Student: The target is a bacterial thioredoxin domain-containing protein: MSLEKLDTNTFEQLIYDEGKACLVMFSRKNCHVCQKVTPVLEELRLNYEESFGFYYVDVEEEKTLFQRFSLKGVPQILYFKDGEYKGKMAGDVEDDEVEQMIADVLED

The starting nanobody, numbered sequentially rather than by an antibody scheme, is: EVQLVESGGGLVQPGRSLTLSCAASGFLSLFKELGWYRQAPGKQRELVAAILDEDAFYADSVKGRFTISRDNAKNSIYLQMNSLRPEDTALYYCAALAKELLAMYWGQGTQVTVSS

The predicted pose of the binder on its target:
Amino acid sequence: MSLEKLDTNTFEQLIYDEGKACLVMFSRKNCHVCQKVTPVLEELRLNYEESFGFYYVDVEEEKTLFQRFSLKGVPQILYFKDGEYKGKMAGDVEDDEVEQMIADVLED
Amino acid sequence: EVQLVESGGGLVQPGRSLTLSCAASGFLSLFKELGWYRQAPGKQRELVAAILDEDAFYADSVKGRFTISRDNAKNSIYLQMNSLRPEDTALYYCAALAKELLAMYWGQGTQVTVSS
């Protein structure tokens, strides 16, 4: 099952209006590392149903979001809760690293 | 706490112009992004225009008709809306993204109604 794609408007709604506890992968098409990380996140998503959201943004389509967070390259995984940026991970990631960060965000 | 207060909304005929203003309670230099959003009845709120790192961005539906600007001395942001259409009818919100913690602040909104 694919991660849900956000555009600028749905990003604003979920992160700032609803305060969703979530991660957002900033990615692009034709990105080798993004292709490696995507299945890791898709598998993890299954363990978090409504407790933690898993989304992605295409940086070629959503240039304002990419610039907003001053990102330099992809993939970047940004973490949010209660409308606040909580941290990020860049590059290739392992499932246990992501799970630990989710736990840290939810405890915060 | 940042407060944003919009003004300048109203009822206008199609083809006319309005200027919206948003006064911030603090210096605009504290913000990474300053913008205008709108929400029409029964629709999701959408970005209209933003200033991000001194670059202006516009929704496709308003390009060439709307202009966002800022006045740092007055801690104010503006939206010049020309050639208004009925589909521009919405509640317009001023928004600011603080550099610190990247927190988003919203105004209460000002109504713009475009009707003949």

Tutor: Every effect here comes from comparing predicted interfaces, so structures and outcomes alike are computed, not measured.

Student: What does L102F in the binder's CDR3 do?

Tutor: It ranks higher than the start and becomes the parent, the design that further changes build on. Leucine lies against the target's F69, in a helix, and Y85, in a strand. Phenylalanine keeps both contacts and adds a backbone hydrogen bond with the target's Y16. A broad, flat ring probably suits this aromatic patch better.

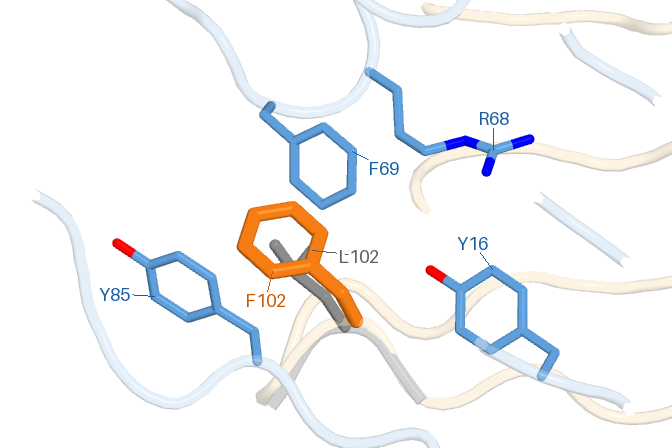
L102F beside target residues Y16, R68, F69 and Y85, with the old side chain gray, the new one orange and the target's residues blue. Throughout, dashed lines are the polar contacts of just the one model drawn; some don't hold up in repeat predictions, and the text doesn't count them.

Student: How about K32H in CDR1?

Tutor: Predicted affinity decreases sharply. The parent's lysine rests against the target's R68 and hydrogen-bonds to S70 in a target loop. Histidine is shorter and usually neutral, so it may miss that bond, but the mutant cannot be placed reliably enough to tell.

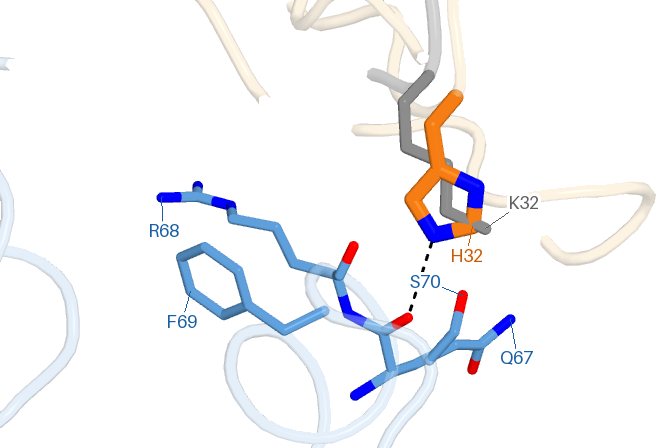
K32H with target residues Q67, R68, F69 and S70.

Student: And E33W, next door in CDR1?

Tutor: This mutant ranks far lower. Glutamate forms a salt bridge with the target's R68, although it also sits near the negative charge of the target's E12. Tryptophan removes both the attraction and the repulsion while adding bulk. No dependable binding pose emerges, so blaming the lost bridge is an inference.

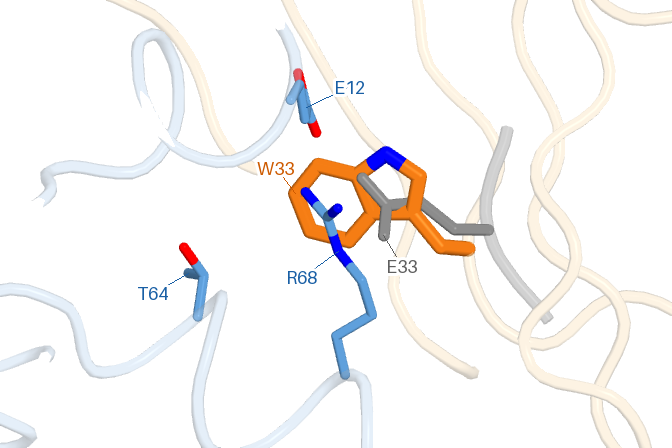
E33W with target residues E12, T64 and R68.

Student: What happens with D53I in CDR2?

Tutor: There is a large decrease in predicted affinity. Aspartate hydrogen-bonds to Q67 on a target helix, which isoleucine's hydrocarbon side chain cannot do. That is a plausible cause, though the mutant's position on the target is uncertain.

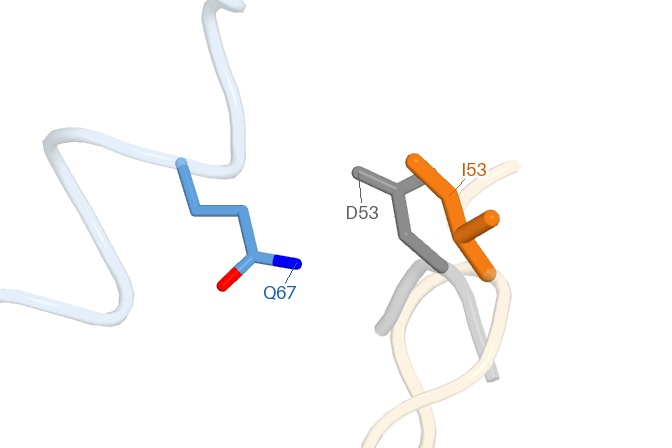
D53I with target residue Q67.

Student: What if the binder's position 33 reverses its charge, with E33R?

Tutor: It ranks far below the parent. Arginine could in principle pair with the target's E12, but it replaces the salt bridge to the target's R68 with a like charge. The predicted complex is too uncertain to give new contacts. Together with E33W, this suggests that pairing with R68 matters more than relieving repulsion from E12.

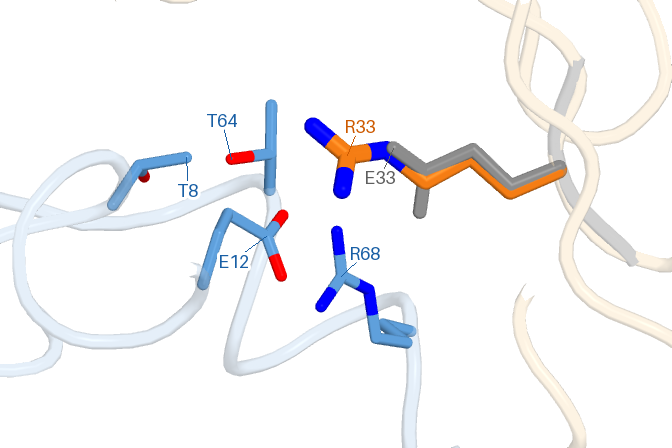
E33R laid onto the parent's pose, with target residues T8, E12, T64 and R68.

Student: How does F102G in CDR3 fare?

Tutor: Predicted affinity decreases. Glycine gives up the packing against the target's F69 and Y85 and the backbone bond with Y16, and only grazes the target's G83 and E84. The binder's D53 also loses its bond to the target's Q67. The neighboring binder residue L101 takes up contact with F69 and Y85, which may cushion the loss of the ring.

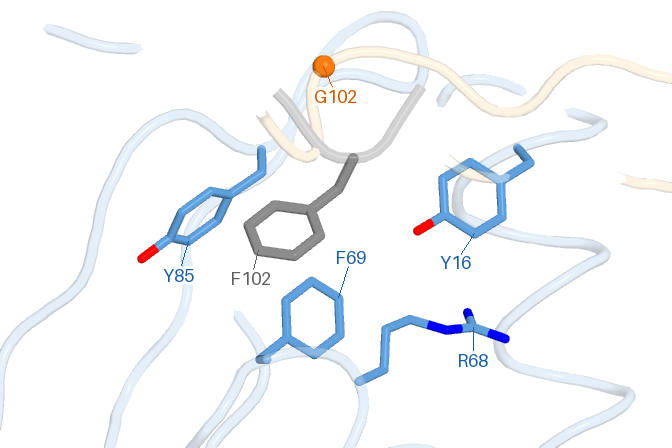
F102G with target residues Y16, R68, F69 and Y85.

Student: And M104F, further along CDR3?

Tutor: That ranks lower. Methionine sits against Y16 on a target helix, and phenylalanine touches both Y16 and the nearby E12. However, Y16 loses its packing with the binder's L97 and its backbone bond with the binder's F102. The rigid ring seems to disturb an arrangement that flexible methionine allows.

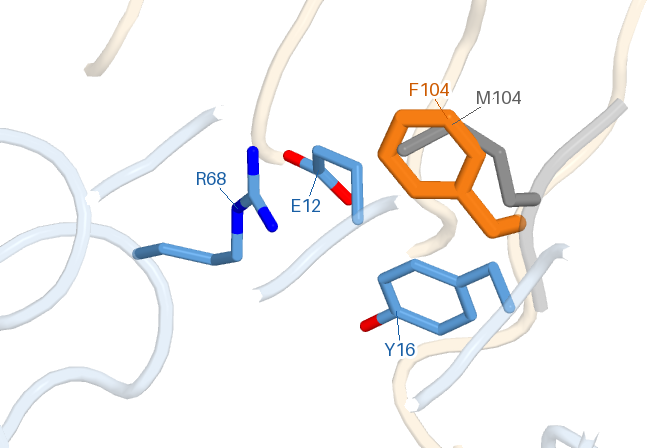
M104F with target residues E12, Y16 and R68.

Student: What does L52V in CDR2 do?

Tutor: Predicted affinity increases, so the parent now carries L52V along with L102F. Leucine touches the target's T64, Q67 and R68. Valine keeps only the packing and backbone hydrogen bond with Q67, while the binder's F57 gains contact with the target's K63. Perhaps the shorter side chain lets CDR2 settle more comfortably along this helix.

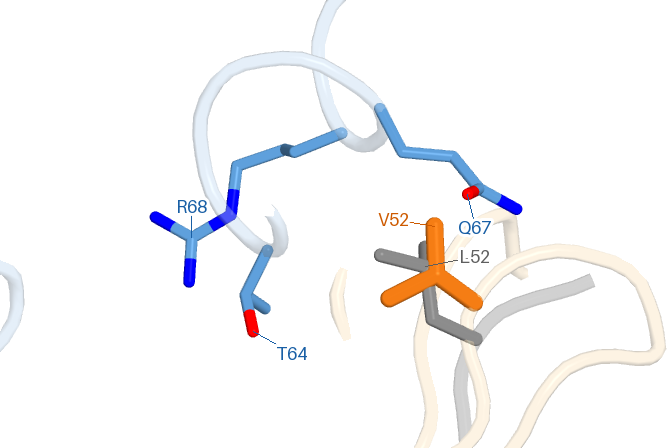
L52V with target residues T64, Q67 and R68.

Student: How does M104Y compare with that parent?

Tutor: It ranks much lower. Tyrosine keeps methionine's contact with the target's Y16 and adds both packing and a hydrogen bond to the target's E12. Those contacts do not explain the drop. As with phenylalanine, a ring may fit poorly here, and an extra hydrogen bond is no guarantee of a gain.

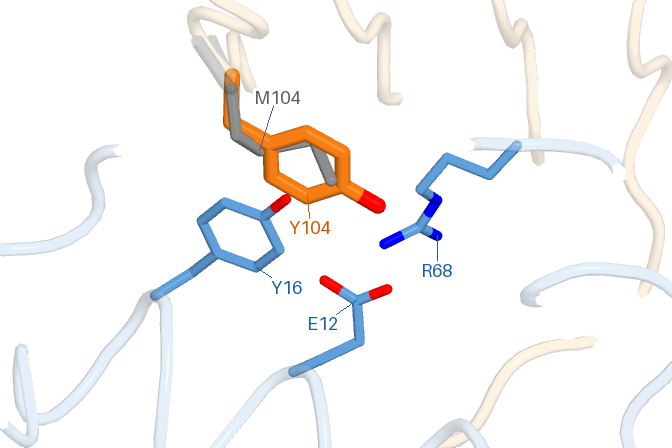
M104Y with target residues E12, Y16 and R68.

Student: What about D53R in CDR2?

Tutor: Predicted affinity decreases steeply. A short, negative hydrogen-bond acceptor facing the target's Q67 becomes a long, positive donor. The original bond probably cannot survive that swap, but the prediction offers no trustworthy arrangement to inspect.

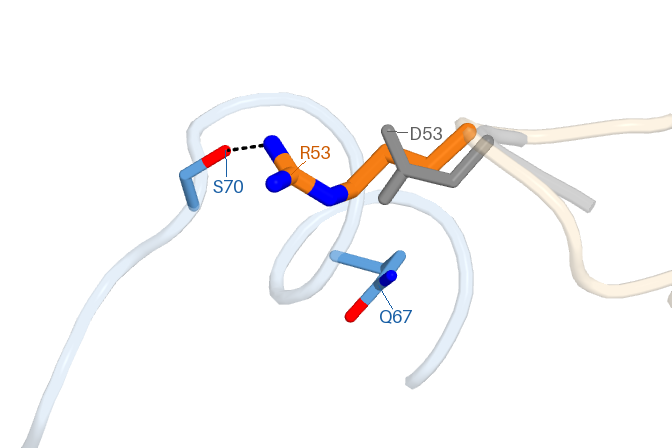
D53R with target residues Q67 and S70.

Student: And L97V in CDR3?

Tutor: This one ranks far higher, and L97V joins L52V and L102F in the parent. Valine lies against the target's R68, just as leucine does. The differences are elsewhere: the binder's F102 now also reaches R68, and its F57 loses contact with the target's T64. Trimming position 97 may let CDR3 close more snugly around the arginine.

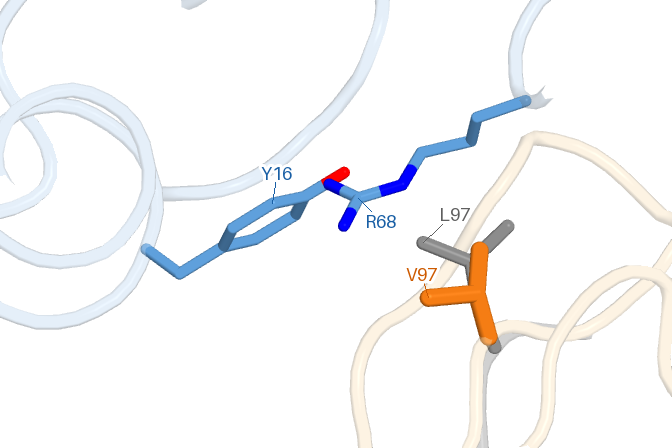
L97V with target residues Y16 and R68.

Student: What does adding a hydroxyl to the binder through F102Y do?

Tutor: Predicted affinity is essentially unchanged, and the parent keeps phenylalanine. Tyrosine makes the same backbone bond with the target's Y16 and the same packing against R68, F69 and Y85. The ring appears to do the work, with the hydroxyl simply tolerated.

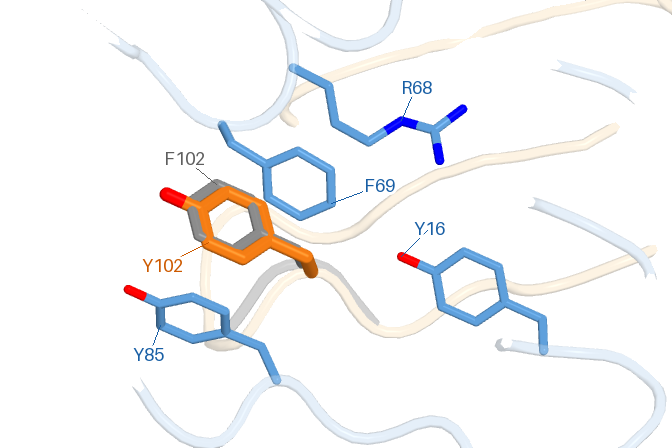
F102Y with target residues Y16, R68, F69 and Y85.

Student: How does K32H fare in the current parent?

Tutor: Again it ranks far lower. This time the contacts can be read: histidine stays against the target's R68 and hydrogen-bonds to the backbone of Q67 and R68, and the binder's framework Y37 gains a bond to R68. Lysine's bond to the target's S70 is gone, though, and the new bonds apparently do not make up for losing its reach or charge.

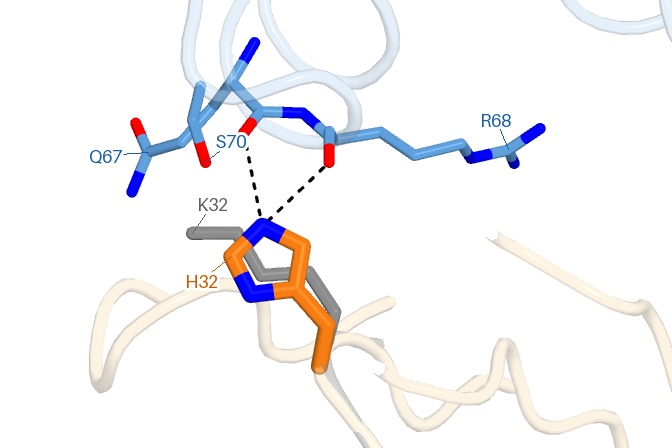
K32H with target residues Q67, R68 and S70.

Student: And K32N at the same position?

Tutor: Predicted affinity decreases, though less than with histidine. Asparagine hydrogen-bonds to the backbone of the target's R68, but loses lysine's packing on that residue and its bond to S70. Both replacements point to a preference for a long, positive side chain. The contacts leave it unclear why asparagine costs less.

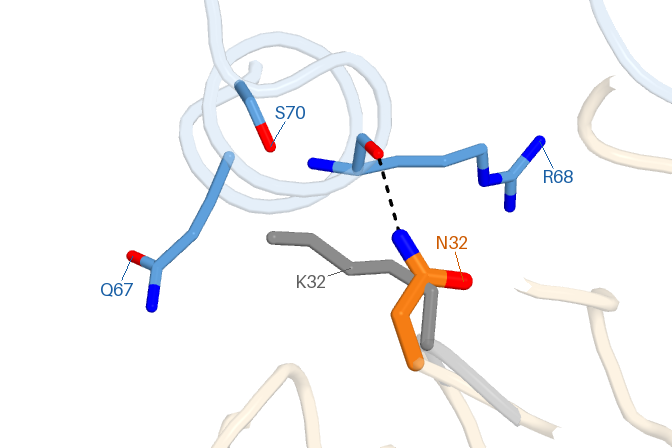
K32N with target residues Q67, R68 and S70.

Student: What happens with F57V in CDR2?

Tutor: The mutant ranks lower. Phenylalanine lies across the target's K63 and Q67, a helical turn apart, whereas valine only brushes the target's T64. Valine is still hydrophobic, but probably too short to cover that stretch.

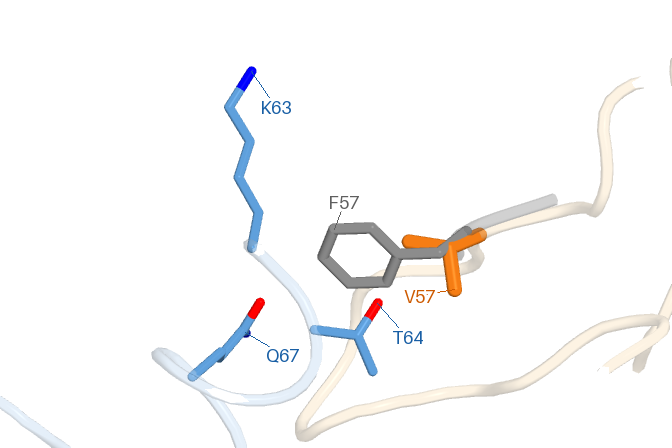
F57V with target residues K63, T64 and Q67.

Student: How about D53L in the same loop?

Tutor: It brings a large decrease in predicted affinity. Leucine makes only glancing contact with the target's Q67, where aspartate makes a hydrogen bond. With isoleucine and arginine also far behind, this position seems to need a short polar acceptor, possibly a negatively charged one.

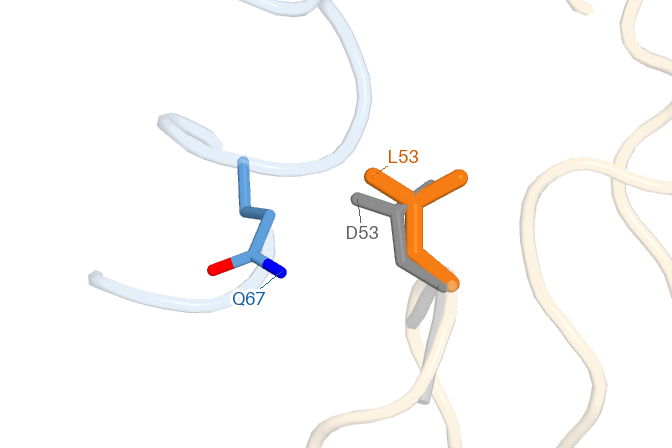
D53L with target residue Q67.

Student: What does F102V do in CDR3?

Tutor: It ranks far below the parent. Valine touches the target's Y16 and F69, but loses R68, Y85 and the backbone bond with Y16. Elsewhere, the binder's V52 and F57 pick up the target's T64, and its M104 picks up the target's E12. These gains seem a poor substitute for the ring. Size alone is unlikely to be the explanation, since glycine costs less, albeit in an earlier parent.

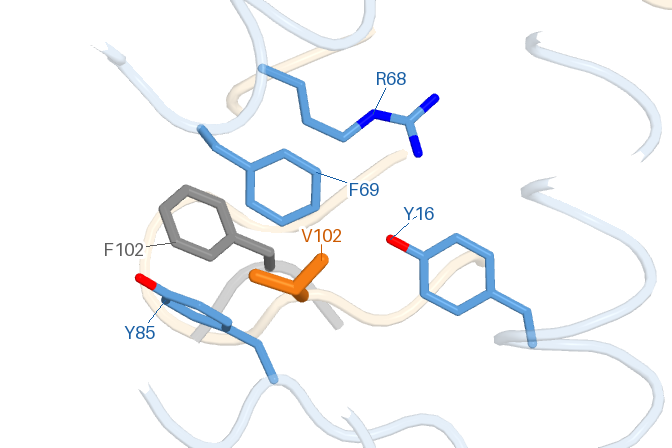
F102V with target residues Y16, R68, F69 and Y85.

Student: And F57E in CDR2?

Tutor: Predicted affinity decreases greatly. Glutamate might look like a partner for the target's K63, but it forms no salt bridge, gives up the packing on K63 and Q67, and scarcely reaches T64. The binder's D53 also loses its bond to Q67. The binder's E33 no longer sits close to the target's E12, but that relief is evidently not enough. This spot seems to favor nonpolar coverage over charge.

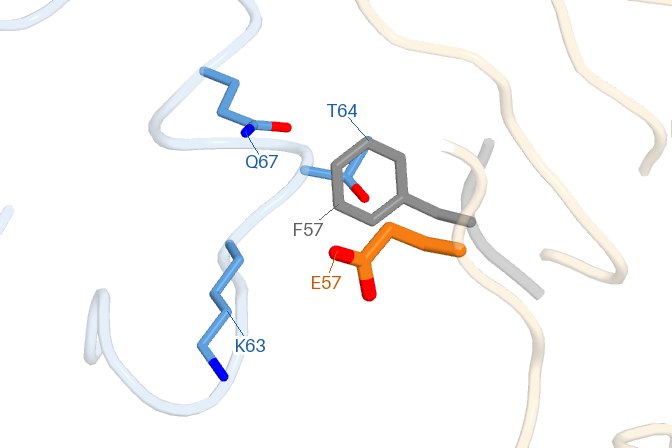
F57E with target residues K63, T64 and Q67.

Student: What about M104W in CDR3?

Tutor: That mutant ranks much lower. Where methionine rests on the target's Y16, tryptophan spreads over E12, Y16 and R68 and hydrogen-bonds to Y16. Meanwhile the binder's F102 loses its backbone bond with Y16, as it does with M104F. All three aromatic replacements trail methionine, which suggests that a slim, flexible chain fits better here.

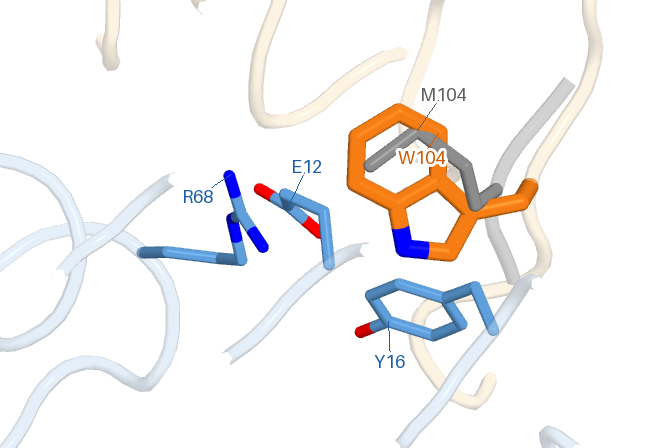
M104W with target residues E12, Y16 and R68.

Student: Which design ranks highest overall?

Tutor: The one carrying L52V, L97V and L102F. It ranks far higher than the start, and its interface is predicted with confidence. Its sequence is: EVQLVESGGGLVQPGRSLTLSCAASGFLSLFKELGWYRQAPGKQRELVAAIVDEDAFYADSVKGRFTISRDNAKNSIYLQMNSLRPEDTALYYCAAVAKELFAMYWGQGTQVTVSS

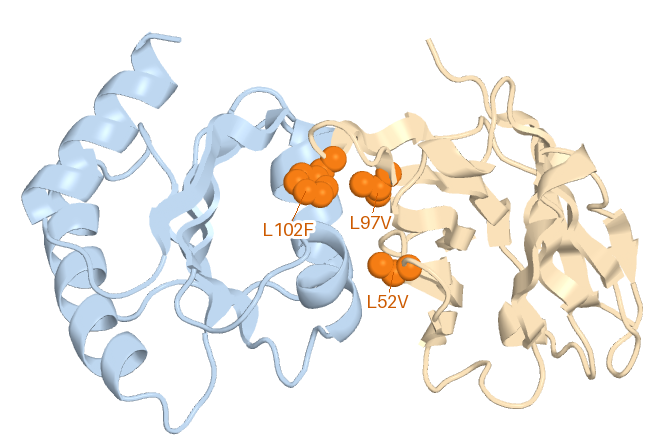
The whole final complex, with the target pale blue, the binder pale orange and the side chains changed by L52V, L97V and L102F as orange spheres.

Student: So what does this target want from a binder?

Tutor: The predictions favor a binder that surrounds the target's R68. The binder's E33 supplies a salt bridge, while its K32, V97 and F102 pack against the arginine, with K32 also bonding to the target's S70. Binder position 102 does best with an aromatic ring, phenylalanine or tyrosine, against the target's F69 and Y85, and position 104 with flexible methionine against the target's Y16.

Around the target's Q67, they favor hydrogen bonds from the binder's D53 and a ring at binder position 57. Compact valine is preferred over leucine at both 52 and 97. The binder's D55 also bonds to Q67, and its framework Y37, R45 and L47 meet the target's E12, D17 and N9 respectively, though no mutant tests these.

The predictions disfavor shorter side chains at binder position 32, bulky or positive ones at 33, hydrophobic or positive ones at 53, removing the rings at 57 or 102, and adding one at 104. Throughout, they favor side chains that leave their neighbors well placed over those that merely add contacts of their own.